Substitutions at a nanobody's interface with ribosomal protein L30

The target is 50S ribosomal protein L30 from Candidatus Woesearchaeota.

Target sequence: MADGEDQIAEIKKNLKEDKIVIGTKEVMRELQKGGLSKIFFASNPSAKTEGDISSYARVIGCPTEKLAIPNDELGTVCKKQFFISVVGIKK

Starting nanobody, numbered sequentially along the chain: QVQLQESGGGLVQPGGSLRLSCAASGDVDSIIVIGWYRQSPGKQRELVATIFIPWGLKHVYSVKGRFTISRENAKNAWYLQMNSLKPEDTGVYYCHAVRPGDRESWGQGTQVTVSS

Predicted starting complex, target first:
């Protein structure tokens, strides 16, 4: 879909610029510093991961978006050999 | 349900320090976010500092670098340490808690006045 293509392109661009933060712990660490401009969830994160990060991101004022692709495809997009449920874009 | 009670507000001179306390009761173990907000006269409530509870105190986000959050686990209390206070810090300070499902709780606020 057009929205999903734009979101994936944004992730790929920031991956090339070394501005991607990968995984729940790393996303939360950067979020707590105020260092993220946006968070993307795969289509299928655990409810706890999505809920915890979304609640804290809302308090901090960091936008979140949910991708149409699942965590195995997001892992491939980020050129990793593991599933990725959440990534963040560094400021 | 979670109940929050702020204390520690008062009058302080510019450049001074003040420590606010937020005592929590009820379903405290479910709290995932603690935040401090302030509301100055004629303005909207704004975030001052917040912490994601499961990660502990070293992961405090502070909008003003002069403010930080600490916790005393034995008392179910969170503190807002405010340093180098300025007159523009004057306002009512509110403790805020978020539980899973974005269930929010607010205290009634404590007044902080910074004046010469």
């Amino acid at each position: 879909m057009a929205d999903g293509e734009d979101q994936i392109a944004e992730i790929k661009k920031n991956l090339k610029e070394d501005k991607i933060v990968i995984g729940t712990k790393e996303v939360m660490r950067e979020l707590q510093k105020g260092g993220l401009s946006k968070i993307f969830f795969a289509s299928n994160p655990s409810a706890k991961t999505e809920g915890d990060i979304s609640s804290y991101a809302r308090v901090i004022g960091c936008p979140t978006e949910k991708l149409a692709i699942p965590n195995d495809e997001l892992g491939t997009v980020c050129k990793k050999q593991f599933f990725i449920s959440v990534v963040g874009i560094k400021k | 349900q979670v109940q929050l009670q702020e204390s520690g507000g008062g009058l302080v001179q510019p450049g001074g320090s003040l420590r606010l306390s937020c005592a929590a009761s009820g379903d405290v173990d479910s709290i995932i976010v603690i935040g401090w907000y302030r509301q100055s006269p004629g303005k909207q409530r704004e975030l001052v500092a917040t912490i994601f509870i499961p990660w502990g105190l070293k992961h405090v986000y502070s909008v003003k670098g002069r403010f930080t959050i600490s916790r005393e686990n034995a008392k179910n209390a969170w503190y807002l340490q405010m340093n180098s206070l300025k007159p523009e810090d004057t306002g009512v300070y509110y403790c805020h808690a978020v539980r899973p499902g974005d269930r929010e709780s607010w205290g009634q606020g404590t007044q902080v006045t910074v004046s010469s």

Every structure and every effect on binding described here is computed, and none is measured in an experiment.

Round 1. T50A/D102V alters two binder loops. T50 in CDR2 rests against target Y56 and V59, while D102 in CDR3 hydrogen-bonds to target S55 and forms a salt bridge with R58. The pair is predicted to impair binding severely. No reliable binding position emerges, so there are no new contacts to inspect. Alanine offers less packing surface and valine cannot pair with arginine, and either loss could be responsible.

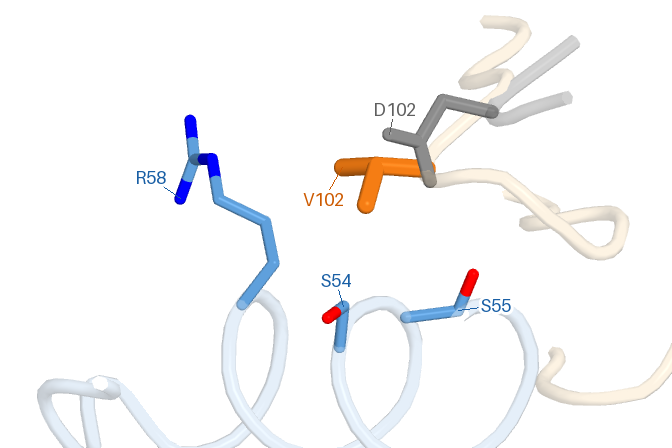
D102V beside target S54, S55 and R58, with the old side chain gray, the new one orange and target residues blue. Only one of the repeated predictions is pictured each time, with dashes for its possible hydrogen bonds; the text goes by what most predictions agree on, which may be fewer bonds.

Round 2. P54A/W55F changes neighbours in CDR2, where P54 has no stable target contact and W55 lies on target M28. The modelled interface deteriorates. F55 reaches target T24 and D52 as well as M28, so the contacts do not explain the decline. One possibility is that the proline helps shape the loop.

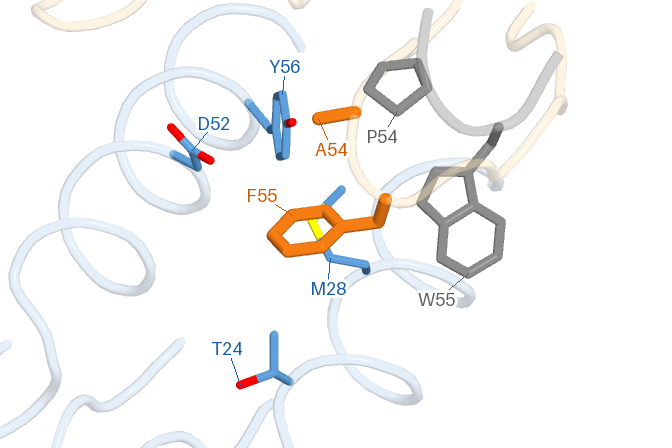
P54A/W55F near target T24, M28, D52 and Y56, with the old binder superimposed on the new pose.

Round 3. W55Y/V98E replaces the tryptophan on target M28 and a CDR3 valine that only grazes target S55, R58 and V59. Predicted binding falls sharply, and the nanobody cannot be placed with confidence. A charge in the valine's place may be costly to bury, although the tyrosine could also contribute.

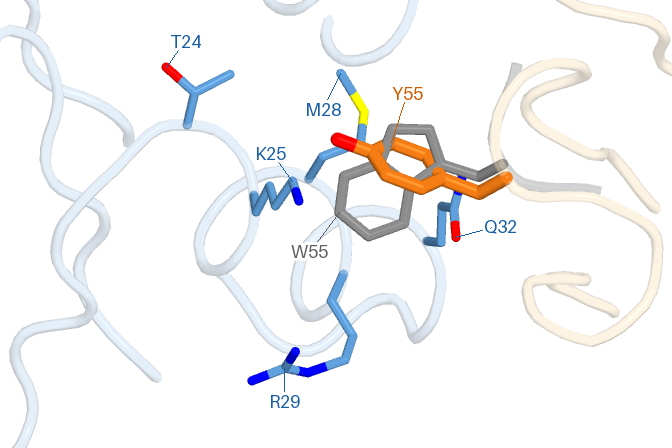
W55Y with target T24, K25, M28, R29 and Q32.

Round 4. D102Q/E104K replaces both CDR3 acids that form salt bridges with target R58, of which D102 also bonds to target S55. The modelled interface deteriorates greatly. Q102 makes a backbone-mediated hydrogen bond with the arginine and K104 lies against it, but both salt bridges are gone. New hydrogen bonds from binder Y37 and T50 do not compensate, suggesting that this arginine needs a negative partner.

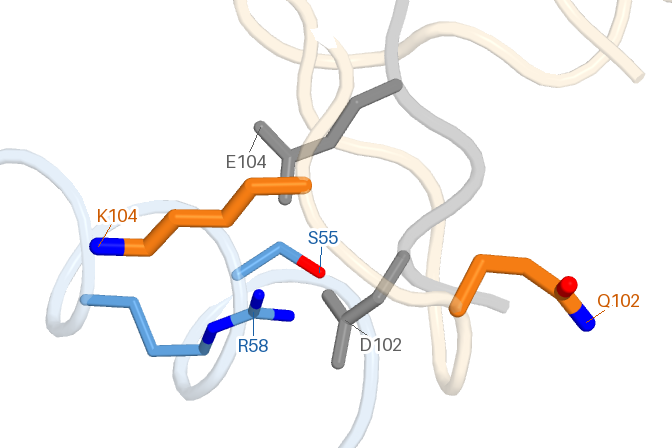
D102Q/E104K beside target S55 and R58.

Round 5. V33I/I34L/F52W/E104D spans all three loops. In CDR1, V33 touches target Y56 and V59, and I34 has no lasting contact. F52 sits on target M28, D52 and Y56, and E104 pairs with target R58. The combination is predicted to improve binding and becomes the parent sequence. W52 covers target M28, L31, Q32, Y56 and I60, while I33 and D104 keep their predecessors' partners and L34 stays off the interface. Binder I32 gains packing on target D52 and Y56, though binder L47 and T50 lose some. The larger ring plausibly suits this mostly hydrophobic helical surface, but its effect is not isolated.

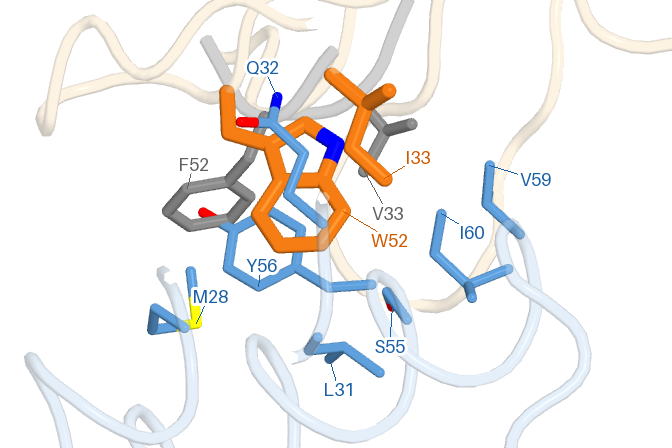
F52W and V33I among target M28, L31, Q32, S55, Y56, V59 and I60.

Round 6. I51T/W52V/K58S/H96I changes that broadly packed tryptophan and three peripheral binder residues: I51 and K58 brush target Q32, and H96 brushes target V59. A large loss of binding is predicted, with no dependable pose. Valine is far too small to cover the tryptophan's patch, which is a likely cause, though the other substitutions may add to it.

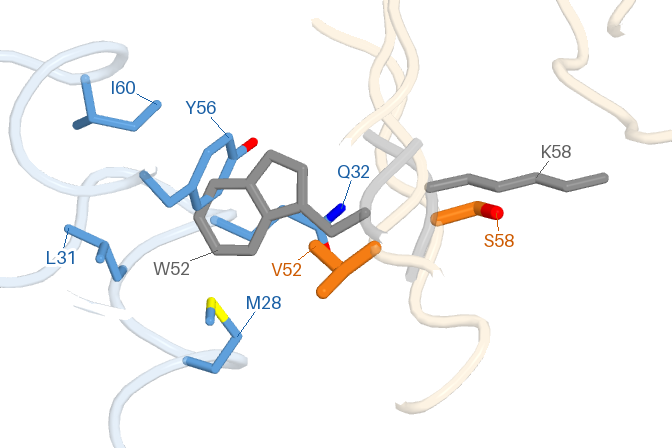
W52V and K58S with target M28, L31, Q32, Y56 and I60.

Round 7. W52N/I53V/W55H/D104E also involves the tryptophan's patch. In the parent sequence, I53 has a backbone hydrogen bond with target Y56, W55 contacts target T24, M28 and Y56, and D104 pairs with target R58. These substitutions are predicted to impair binding. N52 retains only target Y56 and H55 only target M28, while V53 and E104 make no stable contact. Reduced aromatic coverage and the lost salt bridge probably both matter.

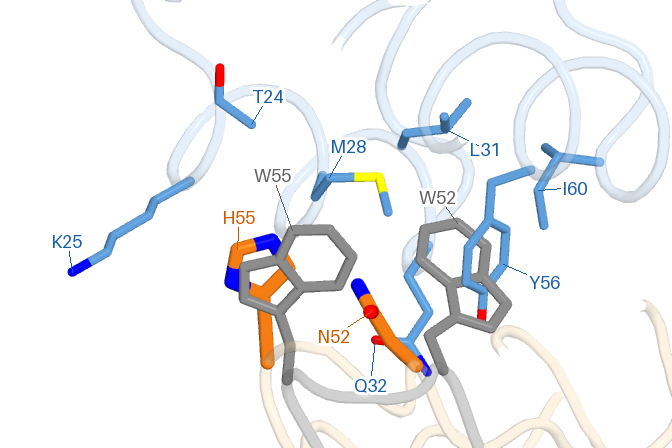
W52N and W55H with target T24, K25, M28, L31, Q32, Y56 and I60.

Round 8. The substitutions are I33L/L57I/K58R/D102S. I33 lies on target Y56 and V59, and L57 in CDR2 touches target M28 and has a backbone hydrogen bond with Q32. Binder K58 skims that glutamine, and D102 holds target S55 and R58. The modelled interface deteriorates markedly. L33 keeps the same partners and I57 rests on target Q32, but binder R58 and S102 engage nothing steadily. Losing the acid is a plausible cause, as is the altered fit at position 57.

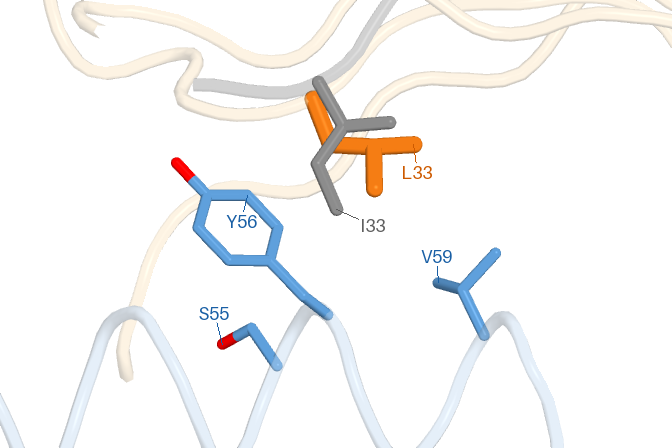
I33L beside target S55, Y56 and V59.

Round 9. I33L/L57Q again replaces the isoleucine on target Y56 and V59 and the leucine at target M28 and Q32, this time with D102 in place. Binding is predicted to suffer badly. The nanobody shifts, Q57 disengages, binder I32 loses its packing and W52 leaves target L31, although L33 adds target S55. Glutamine may be a poor replacement for leucine against methionine. However, I33L appears in both this round and the previous one, so its different branching is also suspect.

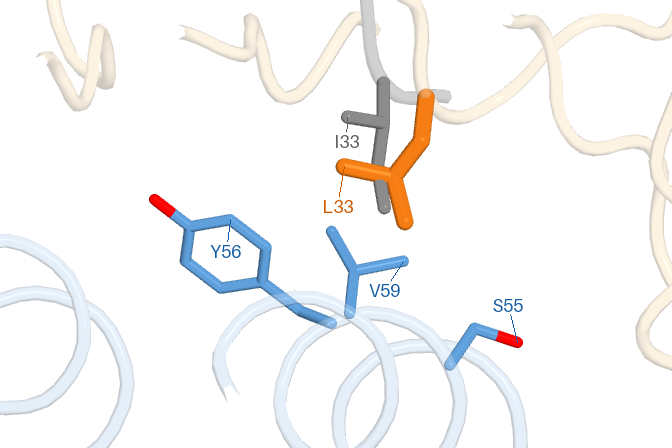
I33L with target S55, Y56 and V59.

Round 10. K58S/P100S changes two binder residues with little direct involvement: K58 in CDR2 just reaches target Q32, and P100 in CDR3 has no consistent contact. The modelled interface improves, and both substitutions enter the parent sequence. S58 forms a backbone hydrogen bond with target Q32, S100 hydrogen-bonds to target D52, and binder W55 gains target K25. Small polar residues seem to suit these margins, though their separate contributions are unknown.

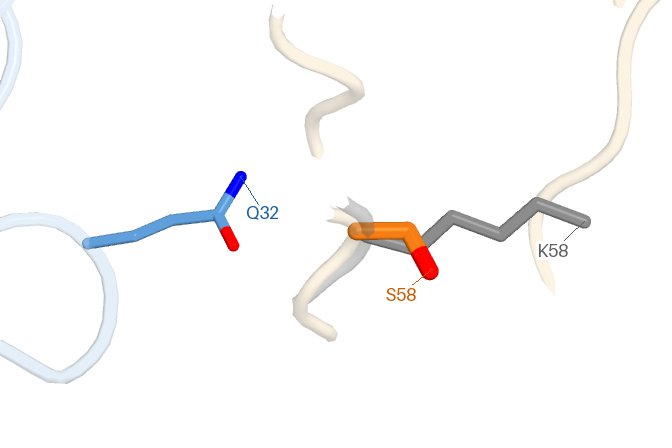
K58S next to target Q32.

Round 11. W55F/G56N falls in CDR2. W55 contacts target T24, K25, M28 and Y56 and hydrogen-bonds to that tyrosine, whereas G56 has no stable partner. The pair is predicted to improve binding and is carried forward. F55 touches only target K25 and M28, N56 makes no steady contact, and binder S58 loses its bond with target Q32. The contacts therefore do not account for the gain. Since W55F also appears in round 2, its companion substitution or the surrounding sequence probably matters.

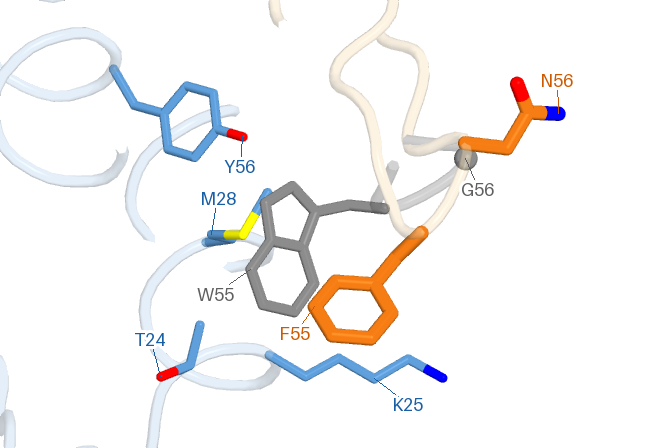
W55F/G56N near target T24, K25, M28 and Y56.

Round 12. I32N/I51N/L57R/S58I alters CDR1 and CDR2. I32 sits against target D52 and Y56, and L57 lies on target M28 and R29 with a backbone bond to Q32. Binder I51 and S58 only graze that glutamine. The set is predicted to impair binding heavily, leaving no convincing placement. Three aliphatic side chains become polar or charged, and an arginine at position 57 may be repelled by target R29.

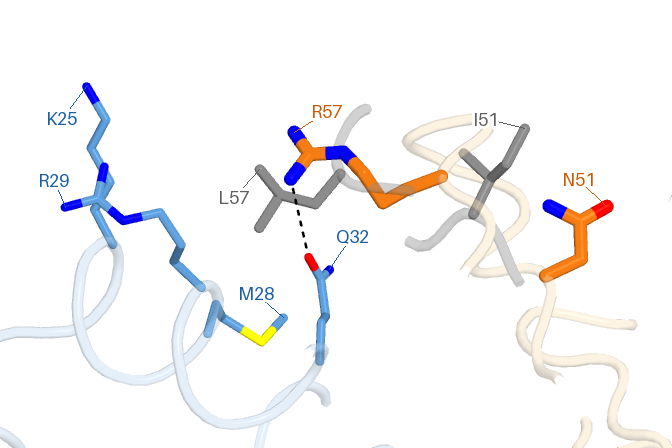
L57R and I51N with target K25, M28, R29 and Q32.

Round 13. P54I/F55L/L57K/D102F combines CDR2 and CDR3 changes. P54 lightly touches target M28 and Y56, F55 covers target K25 and M28, L57 meets target M28, R29 and Q32, and D102 holds target S55 and R58. The modelled interface deteriorates steeply. I54 gains packing on target M28, Q32 and Y56, but L55 keeps only target K25, K57 disengages, and W52 leaves target M28. F102 has a backbone hydrogen bond with target R58 in place of the salt bridge. New backbone bonds involving binder S100 and G101 apparently cannot replace the lost charge pairing and packing.

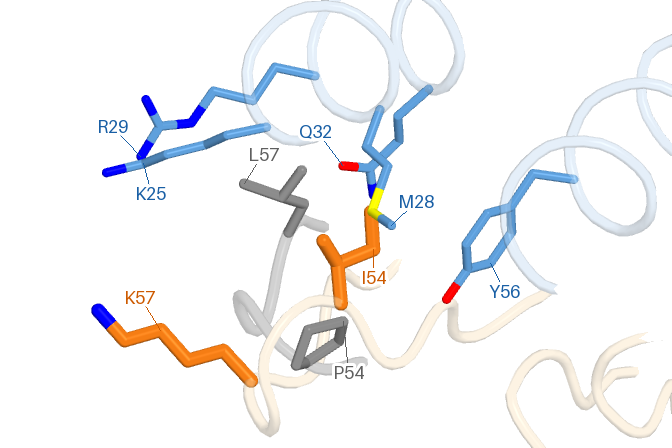
P54I and L57K with target K25, M28, R29, Q32 and Y56.

Round 14. I32F/I33T/T50N/S58R replaces both CDR1 isoleucines, which together cover target D52, S55, Y56 and V59. Binder T50 rests on target Q32, which S58 scarcely reaches. Predicted binding is much poorer, and the complex has no trustworthy arrangement. Extra bulk at position 32 and a polar group at 33 might spoil the fit around target Y56, but no single substitution can be blamed.

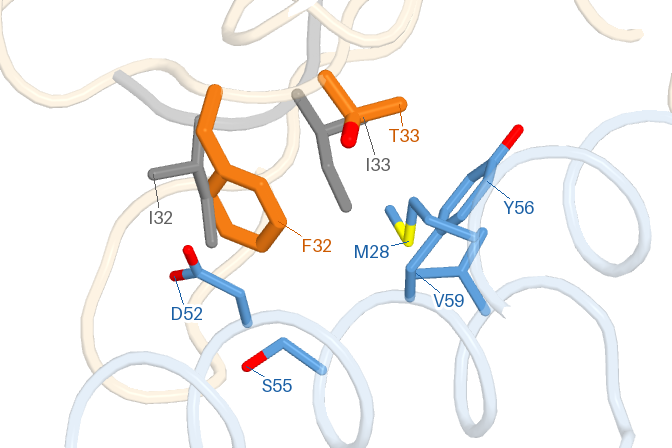
I32F and I33T with target M28, D52, S55, Y56 and V59.

Round 15. I33T/V98G changes the isoleucine on target S55, Y56 and V59 and the valine that skims target S55, R58 and V59. The result is a large deterioration of the modelled interface. T33 hardly reaches target Y56, G98 has no stable contact, and binder D102 loses its hydrogen bond to target S55. Threonine probably supplies too little nonpolar surface, and glycine may loosen CDR3.

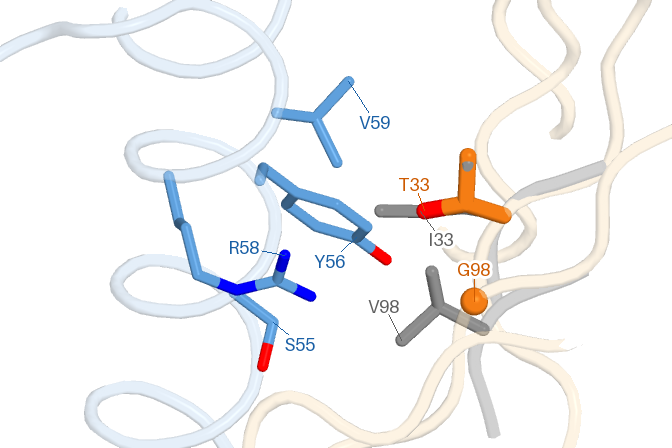
I33T/V98G beside target S55, Y56, R58 and V59.

Round 16. I33F/W52L puts a ring at one position and removes it from another. I33 contacts target S55, Y56 and V59, and W52 spans target M28, L31, Q32, Y56 and I60. The exchange is predicted to impair binding. F33 loses target S55, L52 falls short of target L31 and I60, and the backbone bond between binder I53 and target Y56 disappears. Leucine seems to lack the tryptophan's reach, and the ring at 33 does not make up for it.

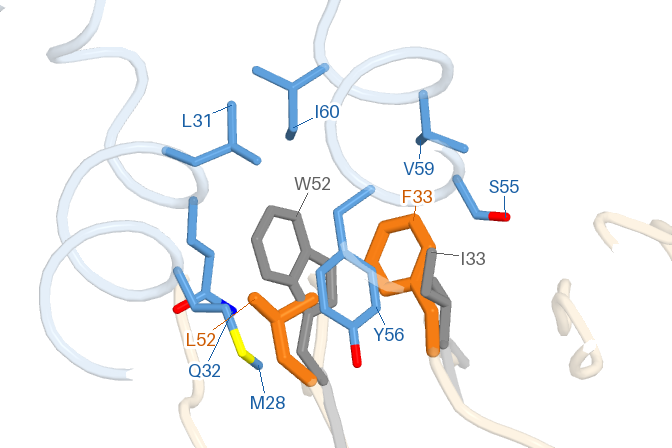
W52L/I33F among target M28, L31, Q32, S55, Y56, V59 and I60.

Round 17. I33V/I53P restores the starting valine at the position facing target S55, Y56 and V59, and replaces the residue whose backbone bonds with that tyrosine. Predicted binding is essentially unchanged, and the parent sequence stays. V33 retains target Y56 and V59, while P53 has no lasting contact. Binder I32 picks up a backbone hydrogen bond with target Y56, which may offset the one lost.

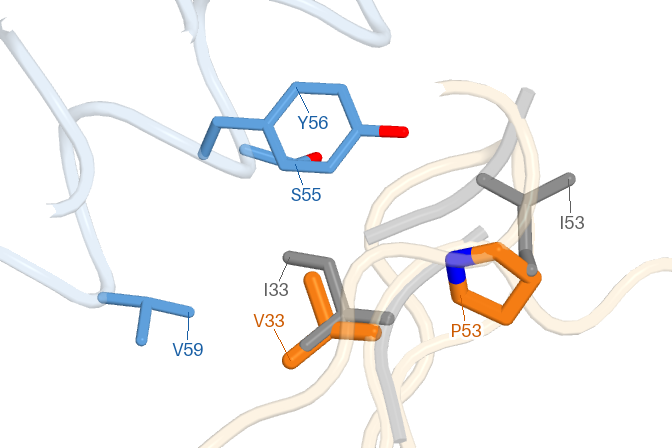
I33V/I53P with target S55, Y56 and V59.

Round 18. I32V/I33F/D102N/D104E changes the CDR1 pair around target Y56 and both acids paired with target R58. This is predicted to impair binding drastically, and no credible pose results. Asparagine resembles aspartate in shape but lacks its charge, which may be decisive, although the resized side chains at the other positions could also contribute.

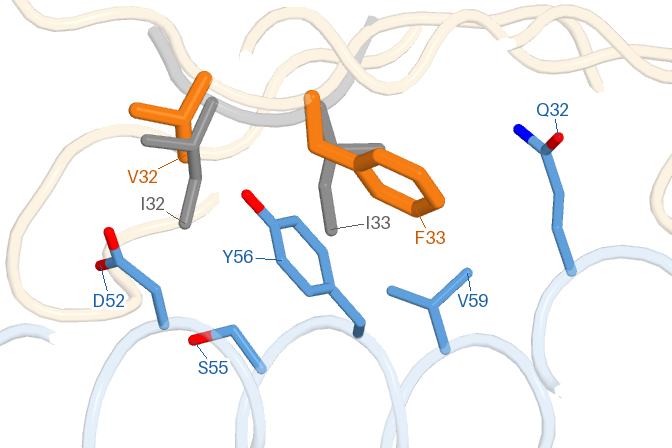
I33F and I32V near target Q32, D52, S55, Y56 and V59, with the variant superimposed on the earlier design's pose.

The best design overall is the parent sequence from round 11, carrying V33I/I34L/F52W/W55F/G56N/K58S/P100S/E104D. Its interface is modelled with confidence, and it is predicted to bind far better than the starting nanobody.

Final sequence: QVQLQESGGGLVQPGGSLRLSCAASGDVDSIIILGWYRQSPGKQRELVATIWIPFNLSHVYSVKGRFTISRENAKNAWYLQMNSLKPEDTGVYYCHAVRSGDRDSWGQGTQVTVSS

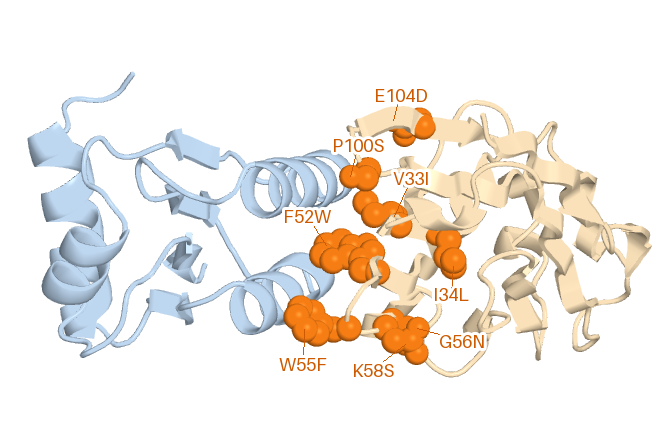
The whole final complex, with the target pale blue, the binder pale orange and side chains that differ from the start as orange spheres.

The predictions favor a binder that covers the target's helical surface around M28 and Y56 with nonpolar side chains and meets target R58 with negative charge. At binder position 52 they favor tryptophan, which also reaches target L31 and I60. Beside it, I32 and either isoleucine or valine at 33 lie against target Y56. Binder F55 and L57 share target M28 and extend the contact to target K25 and R29. Binder T50, H59 and framework Y61 gather around target Q32, and serines at binder positions 58 and 100 appear to suit the margins.

In CDR3, the favored arrangement is aspartate at both 102 and 104. Every variant lacking D102 is predicted to bind far worse, as is every variant lacking L57, though each carries other substitutions too. With that caveat, the predictions argue against neutralizing or reversing the CDR3 charges, shrinking W52, placing polar or positive side chains at 57, and using threonine, leucine or phenylalanine at 33.